A binder for this site on a MerR family transcriptional regulator from Pseudomonadota faces a mixed chemical problem: it must cover a tryptophan and a stretch of leucines while accommodating acidic and basic side chains and a neighboring loop. Our candidate is a 75-residue helical minibinder. All structures and binding outcomes here are computed predictions, not measurements.

Target: MHADRLPNHFTIGQASRQSGVSAKAIRHYESLGLMPQVPRRGSYRLYQPEHIDAIRLIRRAQALGFTLAELRLLGTDACTPDWPRFVLALSHKRAALAAEIKRLQALDTELARA

Starting binder: NEEEEEEEKEFEKFFKKLSKSLKRKFANLILMVLGGEIKGFSMREVKRLAVKFFKKKGSKSIEVKDEFVEMLEAA

Backbone model:
Amino acid sequence: MHADRLPNHFTIGQASRQSGVSAKAIRHYESLGLMPQVPRRGSYRLYQPEHIDAIRLIRRAQALGFTLAELRLLGTDACTPDWPRFVLALSHKRAALAAEIKRLQALDTELARA
Amino acid sequence: NEEEEEEEKEFEKFFKKLSKSLKRKFANLILMVLGGEIKGFSMREVKRLAVKFFKKKGSKSIEVKDEFVEMLEAA
């Protein structure tokens, strides 16, 4: 009973529900090396809490505007944040946002001159 | 300024000592604050509280997880 219901592994469907990320997206993250290695039992993937945390991290980062390419650069390995790289990535994102704000302000000014 | 630079160095040392699992959980907490899932705290406050718990607990990173998360969620 206890071993059969251990909370330390999830099916892909359970991982999808726990993370709010589709099974297809989870497999895509895995193929890009953005997650810790997922153990298998036979043909089935055994997702663990650390994988759920990684999937949630990717989801939240993407919601903030990070691309998957940028996320591959964030850590000392594909699945673990490196704080100095994270700080640099945030600075880069802020700079890109500031540039886009200036562009939109210039456009607004041009439309007002018409 | 010098105070903010010293705080960032202390936070970096704290973060470096976390296990991989705790790094992900803490990174998730950081992104929850930045994305608005957790409100009422600035990023500077979150980092200060994390370092404070680390110093108080003497590098017992699990206590940072439990106590810190509970504090943020209670807000």
């Amino acid at each position: 009973m206890h071993a059969d219901r251990l909370p330390n592994h999830f099916t892909i469907g359970q991982a999808s529900r726990q993370s709010g990320v589709s099974a297809k997206a989870i497999r895509h993250y895995e193929s890009l090396g953005l997650m810790p290695q997922v153990p298998r039992r036979g043909s089935y993937r055994l997702y663990q809490p650390e994988h759920i945390d990684a999937i949630r991290l990717i989801r939240r980062a993407q919601a903030l505007g990070f691309t998957l390419a940028e996320l591959r650069l964030l850590g000392t390995d594909a699945c673990t944040p490196d704080w100095p790289r994270f700080v640099l990535a945030l600075s880069h994102k802020r700079a890109a946002l500031a540039a886009e704000i200036k562009r939109l302000q210039a456009l607004d000014t041009e439309l007002a001159r018409a | 300024n010098e105070e903010e630079e010293e705080e960032e160095k202390e936070f970096e040392k704290f973060f470096k000592k976390l296990s991989k699992s705790l790094k992900r959980k803490f990174a998730n907490l950081i992104l929850m604050v930045l994305g608005g899932e957790i409100k009422g705290f600035s990023m500077r406050e979150v980092k200060r509280l994390a370092v404070k718990f680390f110093k108080k607990k003497g590098s017992k990173s699990i206590e940072v997880k439990d106590e810190f998360v509970e504090m943020l969620e209670a807000a």

Each round mutates the reference, the best design so far, and is compared with it. Mutated positions always belong to the binder.

## Round 1

Would G35→A/K47→E make predicted binding worse or better? Much worse. Position 35 on helix 2 still grazes target L64, and position 47 on helix 3 still rests against target W83. However, binder E8, E12 and F15 lose contacts around W83, while binder M43 gains one with target L90. The added methyl or the reversed charge may disturb how helix 1 sits.

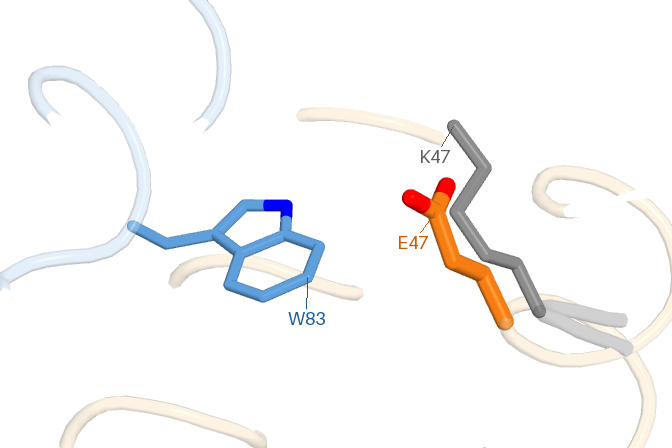
K47→E beside target W83, with the old side chain gray, the new one orange and the target's residues blue. Dashes in these pictures mark polar contacts in a single prediction; the description keeps to bonds found in a majority of the models.

## Round 2

Is E12→V/K47→I predicted to be beneficial, detrimental or neutral? Detrimental. E12 on helix 1 lies against target W83 and P84, and K47 against W83. Neither replacement keeps a steady contact, and binder I30 leaves target F86. Short, branched side chains may lack the reach needed here.

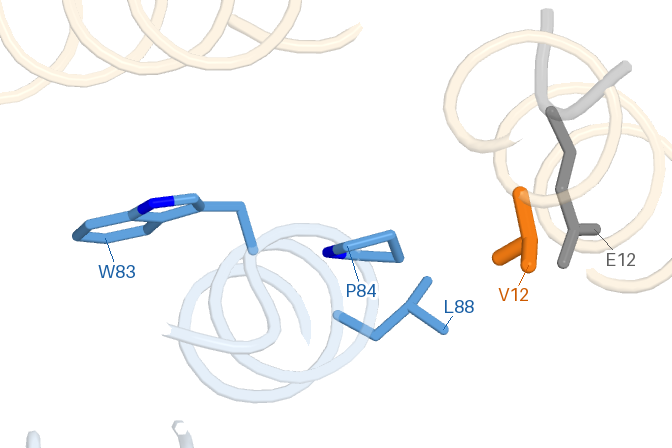
E12→V with target W83, P84 and L88.

## Round 3

Should we expect M32→W/K47→I to leave binding intact or change it? Change it, much for the worse, with no reliable model of the complex. In the reference, M32 on helix 2 lies along target R60. A rigid indole may fit there less well than flexible methionine, though K47→I could also contribute.

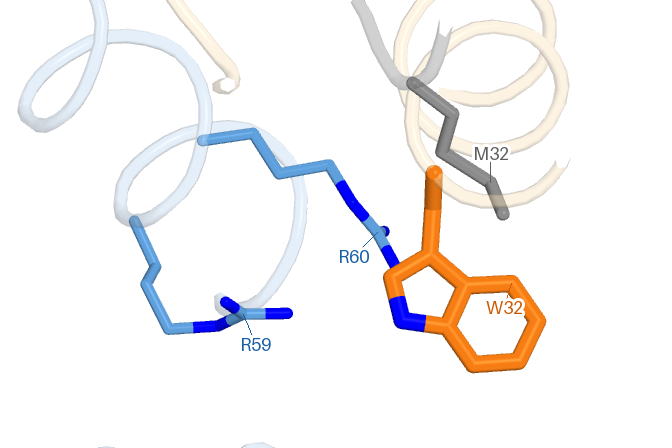
M32→W near target R59 and R60, laid onto the reference pose.

## Round 4

If we can only afford variants predicted to improve binding, does F15→L/R24→K/K25→R/L34→N qualify? No, predicted binding falls sharply and the placement becomes uncertain. Binder R24 pairs with target E50 and hydrogen-bonds to the backbone of C79, a double role lysine may struggle to fill. The K25 salt bridge to target D53 is also at stake, along with the nonpolar contacts of F15 (target P81 and W83) and L34 (target L90).

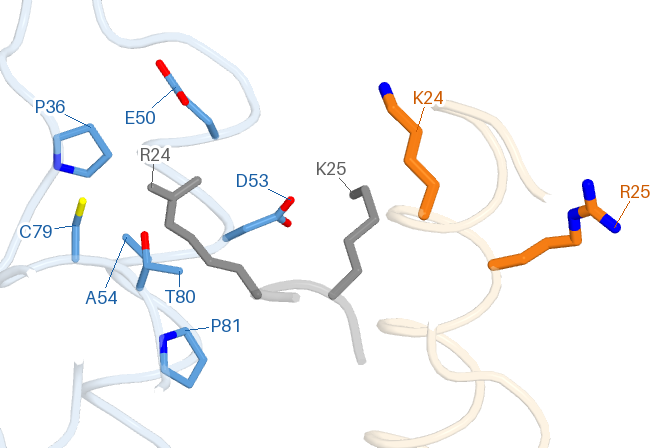
R24→K/K25→R near target E50, D53 and C79, laid onto the reference pose.

## Round 5

True or false: K20→L/K23→F is predicted to favor binding? False; it disfavors it. Both helix 2 lysines face the target loop. L20 trades a salt bridge with target D77 for contact with C79 and P81, while F23 keeps P81 but loses T80. Helix 1 also sheds contacts, so extra hydrophobic bulk may seat the binder less well.

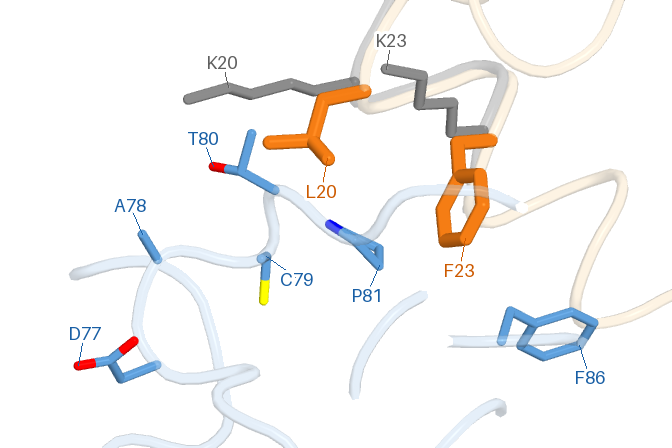
K20→L/K23→F beside target D77, C79, T80 and P81.

## Round 6

Would E12→Y/K20→F/K25→E/L31→D worsen or improve modeled binding? Worsen it greatly, leaving no trustworthy pose. Binder L31 nestles among target L57, R60, A61, L64 and F86, a largely nonpolar pocket where aspartate would be costly to bury. E25 would also face the like charge of target D53. Both are plausible causes, but neither is tested alone.

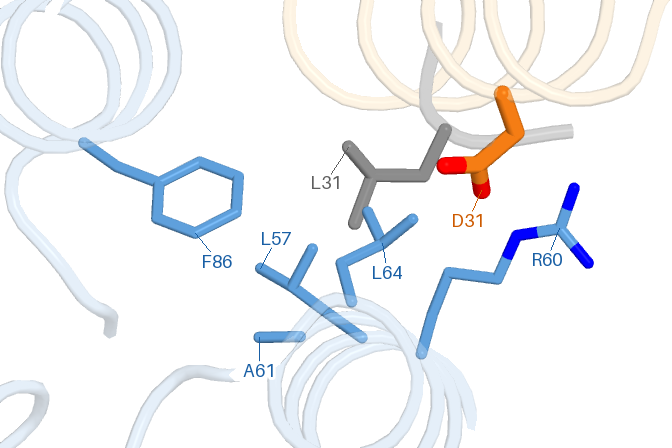
L31→D among target L57, R60, A61, L64 and F86.

## Round 7

Which prediction fits K20→N/R24→F/N28→W/G35→K: beneficial, detrimental or neutral? Strongly detrimental, and the complex cannot be placed with confidence. Binder N28 hydrogen-bonds to target R60 and the backbone of D53 and L57. Tryptophan probably cannot reproduce that compact network, and phenylalanine cannot form R24's salt bridge.

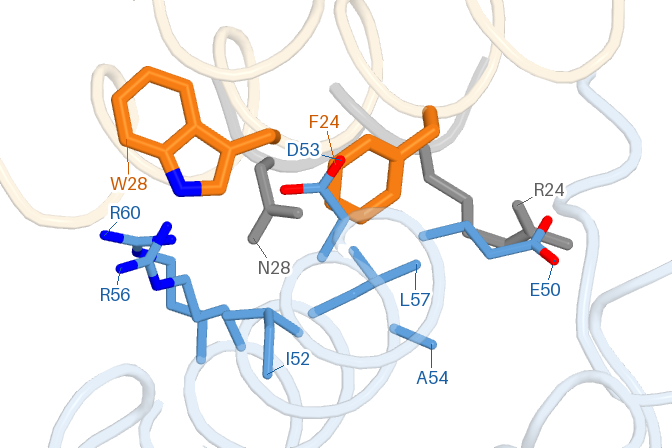
R24→F/N28→W near target E50, D53, L57 and R60, laid onto the reference pose.

## Round 8

Is K20→P/R44→Q/V64→S/E73→K expected to preserve binding or change it? Preserve it, more or less, so the starting design remains the reference. P20 gives up the salt bridge to target D77 but still touches T80, and binder R24 loses its P36 contact and C79 hydrogen bond. The other mutations, on helices 3 and 4, make no steady target contact. The D77 bridge appears dispensable.

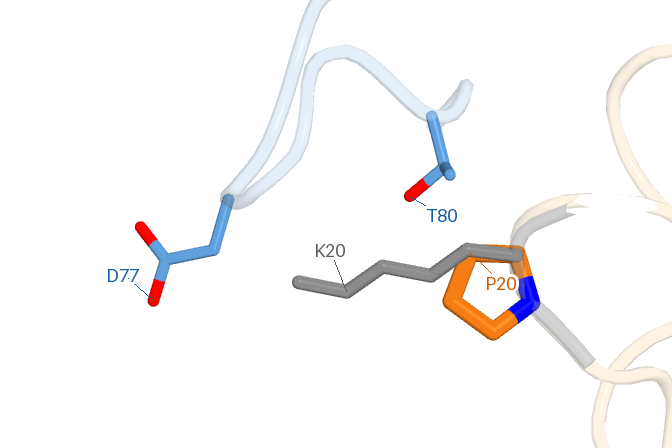
K20→P beside target D77 and T80.

## Round 9

Does F15→R/A27→V/M32→G/L34→N earn a place on a shortlist of predicted improvements? No, it fares far worse and yields no dependable pose. G32 has no side chain to lay against target R60, and N34 offers a polar amide to target L90. V27 may crowd target L57 and P81, while R15 replaces a ring beside W83 with a charge.

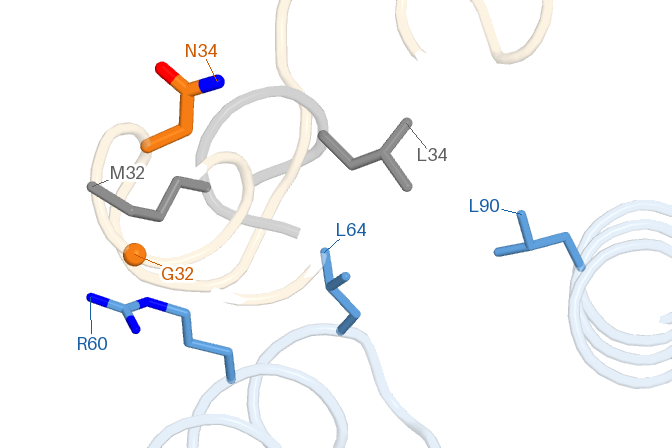
L34→N/M32→G near target R60, L64 and L90, laid onto the reference pose.

## Round 10

True or false: the prediction favors F11→V/E12→W/R24→F/N28→W? False; it strongly disfavors it, and the binder's position is unresolved. F11 and E12 both touch target W83 in the reference. The aromatics at 24 and 28 repeat round 7, which strengthens the suspicion that these positions need their polar groups.

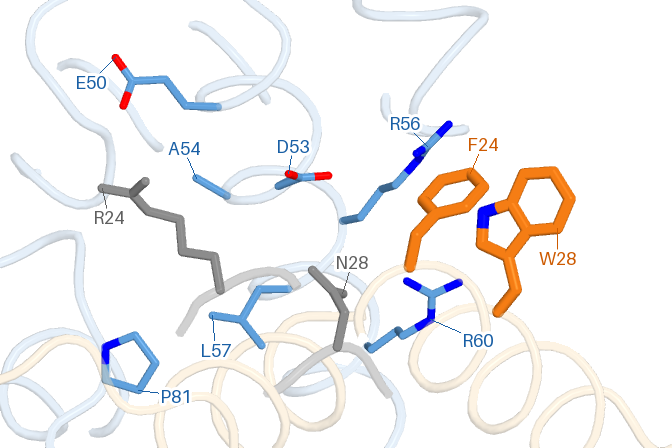
R24→F/N28→W near target E50, D53, R56 and R60, laid onto the reference pose.

## Round 11

Would E8→I/M32→W be worse or better for computed binding? Far worse, with no credible complex. Isoleucine cannot make the hydrogen bond from binder E8 to target W83. Tryptophan at 32 accompanies a large loss here as in round 3, making it suspect without isolating it.

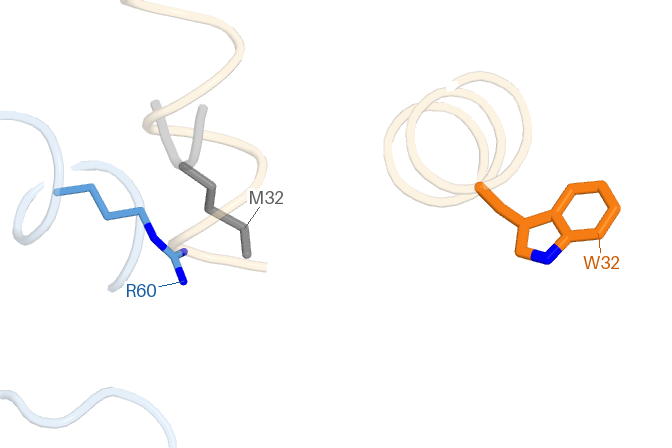
M32→W beside target R60, laid onto the reference pose.

## Round 12

Is the predicted effect of E8→I/F15→Q beneficial, detrimental or neutral? Heavily detrimental. I8 makes no steady target contact, and Q15 keeps target W83 but loses P81. Binder E12 also slips off W83, and K25 packs less against target D53. An aromatic ring at 15 may be what spans P81 and W83.

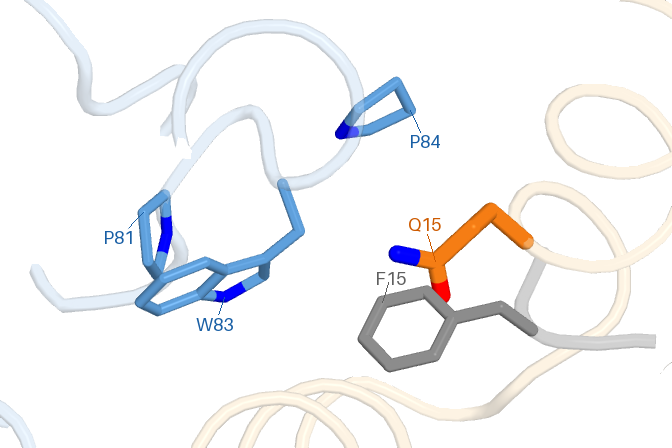
F15→Q with target P81, W83 and P84.

## Round 13

Should we expect E3→Q/F15→Y/K20→P/K23→Q to leave binding intact or change it? Change it, for the better, and all these mutations enter the new reference. Y15 keeps a ring against target W83 and adds a hydrogen bond to the P81 backbone. Q23 hydrogen-bonds to target T80, P20 rests on A78, and Q3 has no steady contact. Binder R24 gains T80, although I30 leaves F86 and K47 loosens from W83.

Since P20 brings no gain in round 8's combination, the new hydrogen bonds to the loop are the likelier explanation.

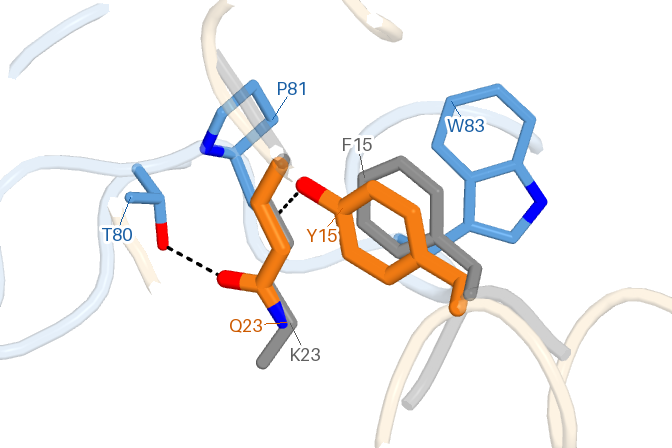
F15→Y/K23→Q with target T80, P81 and W83.

## Round 14

With a budget only for predicted gains, does E8→L/Y15→T/R24→L/E37→Q qualify? No, computed binding drops steeply. L24 retains only target A54, losing the E50 salt bridge and the backbone hydrogen bonds to A78 and C79. T15 loses the bond to target P81, and Q37, in a binder loop, loses the salt bridge to R60. L8 swaps its W83 hydrogen bond for contact with V87. The binder shifts, and its new contacts apparently cannot replace these polar anchors.

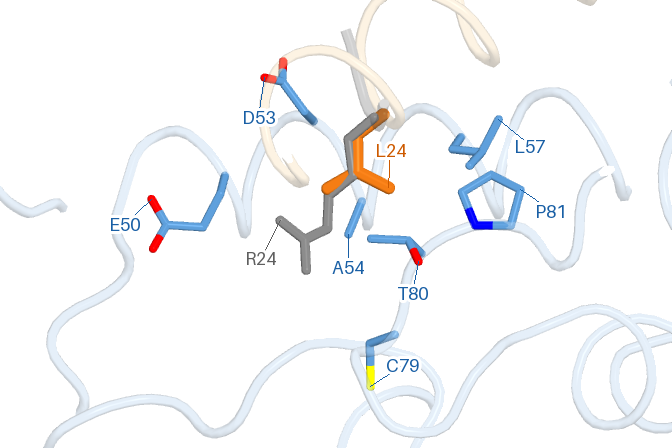
R24→L near target E50, A54, C79 and T80.

## Round 15

True or false: K47→Q/K65→H would favor binding in the model? True, and both mutations carry forward into the reference. Position 47 only brushes target W83 before and after, and position 65 on helix 4 makes no steady contact. Binder R24 even loses its packing against target D53. The contacts do not explain this gain.

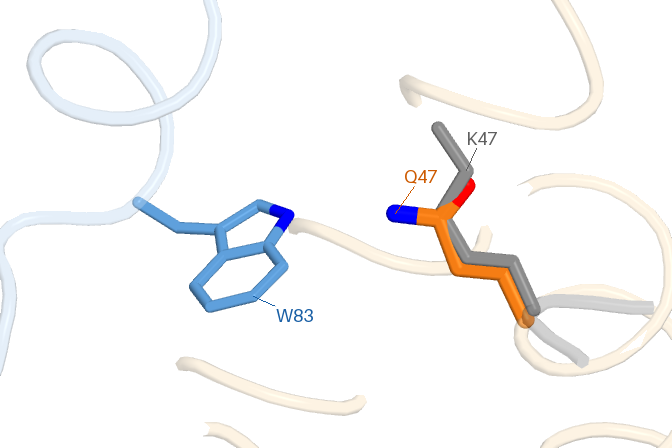
K47→Q beside target W83.

## Round 16

Would Q23→N/N28→E/E37→W/Q47→R make predicted binding worse or better? Much worse, with no convincing placement. W37 cannot form a salt bridge with target R60, and E28 cannot donate N28's hydrogen bonds to the target backbone. The shorter N23 may also miss target T80.

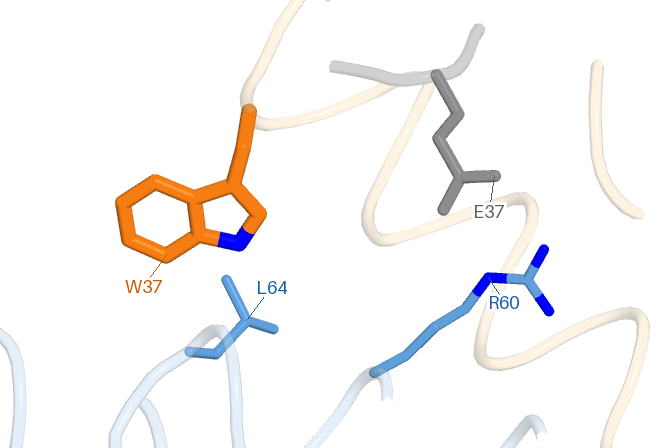
E37→W near target R60 and L64, laid onto the reference pose.

## Round 17

Is Y15→W/R24→E/L34→M/E37→Y beneficial, detrimental or neutral by prediction? Severely detrimental, and the pose is uncertain. E24 would bring a negative charge toward target E50, while Y37 removes the charged partner of target R60. W15 lacks the hydroxyl that suits the P81 backbone, and M34 alters the packing against target L64 and L90. Their separate effects are unknown.

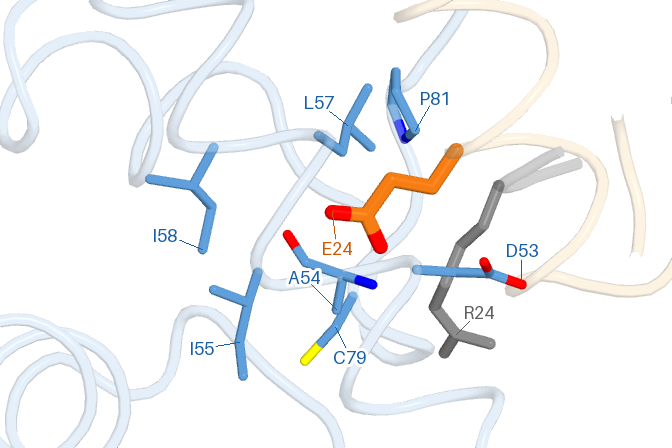
R24→E near target D53, A54 and C79, laid onto the reference pose.

## What this target wants

The best design comes from round 15 and carries E3→Q/F15→Y/K20→P/K23→Q/K47→Q/K65→H. Its interface is modeled confidently, and it is predicted to bind far better than the start.

Final binder: NEQEEEEEKEFEKFYKKLSPSLQRKFANLILMVLGGEIKGFSMREVQRLAVKFFKKKGSKSIEVHDEFVEMLEAA

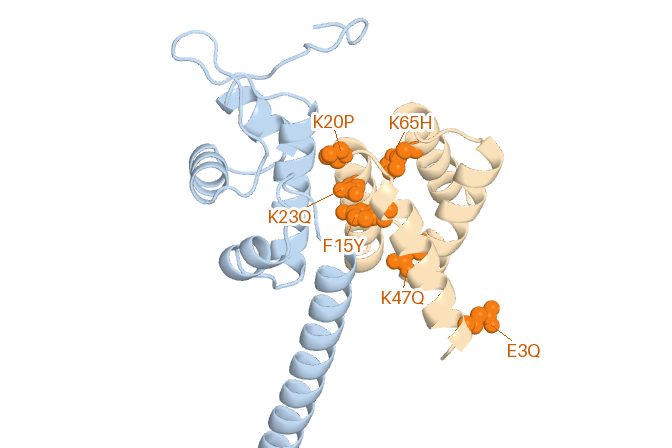
The final complex, with the target pale blue, the binder pale orange and side chains that differ from the start as orange spheres.

Because the mutations come in groups, preferences at single positions are inferences. The predictions favor a binder whose helix 2 carries the interface, with small A27 against target L57 and P81, L31 in the nonpolar pocket, flexible M32 along R60, and L34 against L64 and L90. Around these belong matched polar groups: R24 for target E50 and the loop backbone, K25 for D53, compact N28 for the helix backbone and R60, and acidic E37 for R60.

At target W83 and the adjoining loop, the models favor F11 and I30 for packing, with Y15 and Q23 supplying hydrogen bonds. E8 and E12 are worth retaining, position 20 tolerates proline, and glutamine at 47 accompanies a gain. The predictions argue against charge in the L31 pocket, acids facing E50 or D53, tryptophan at 28 or 32, losing the ring at 15, and trading polar anchors for hydrophobic bulk.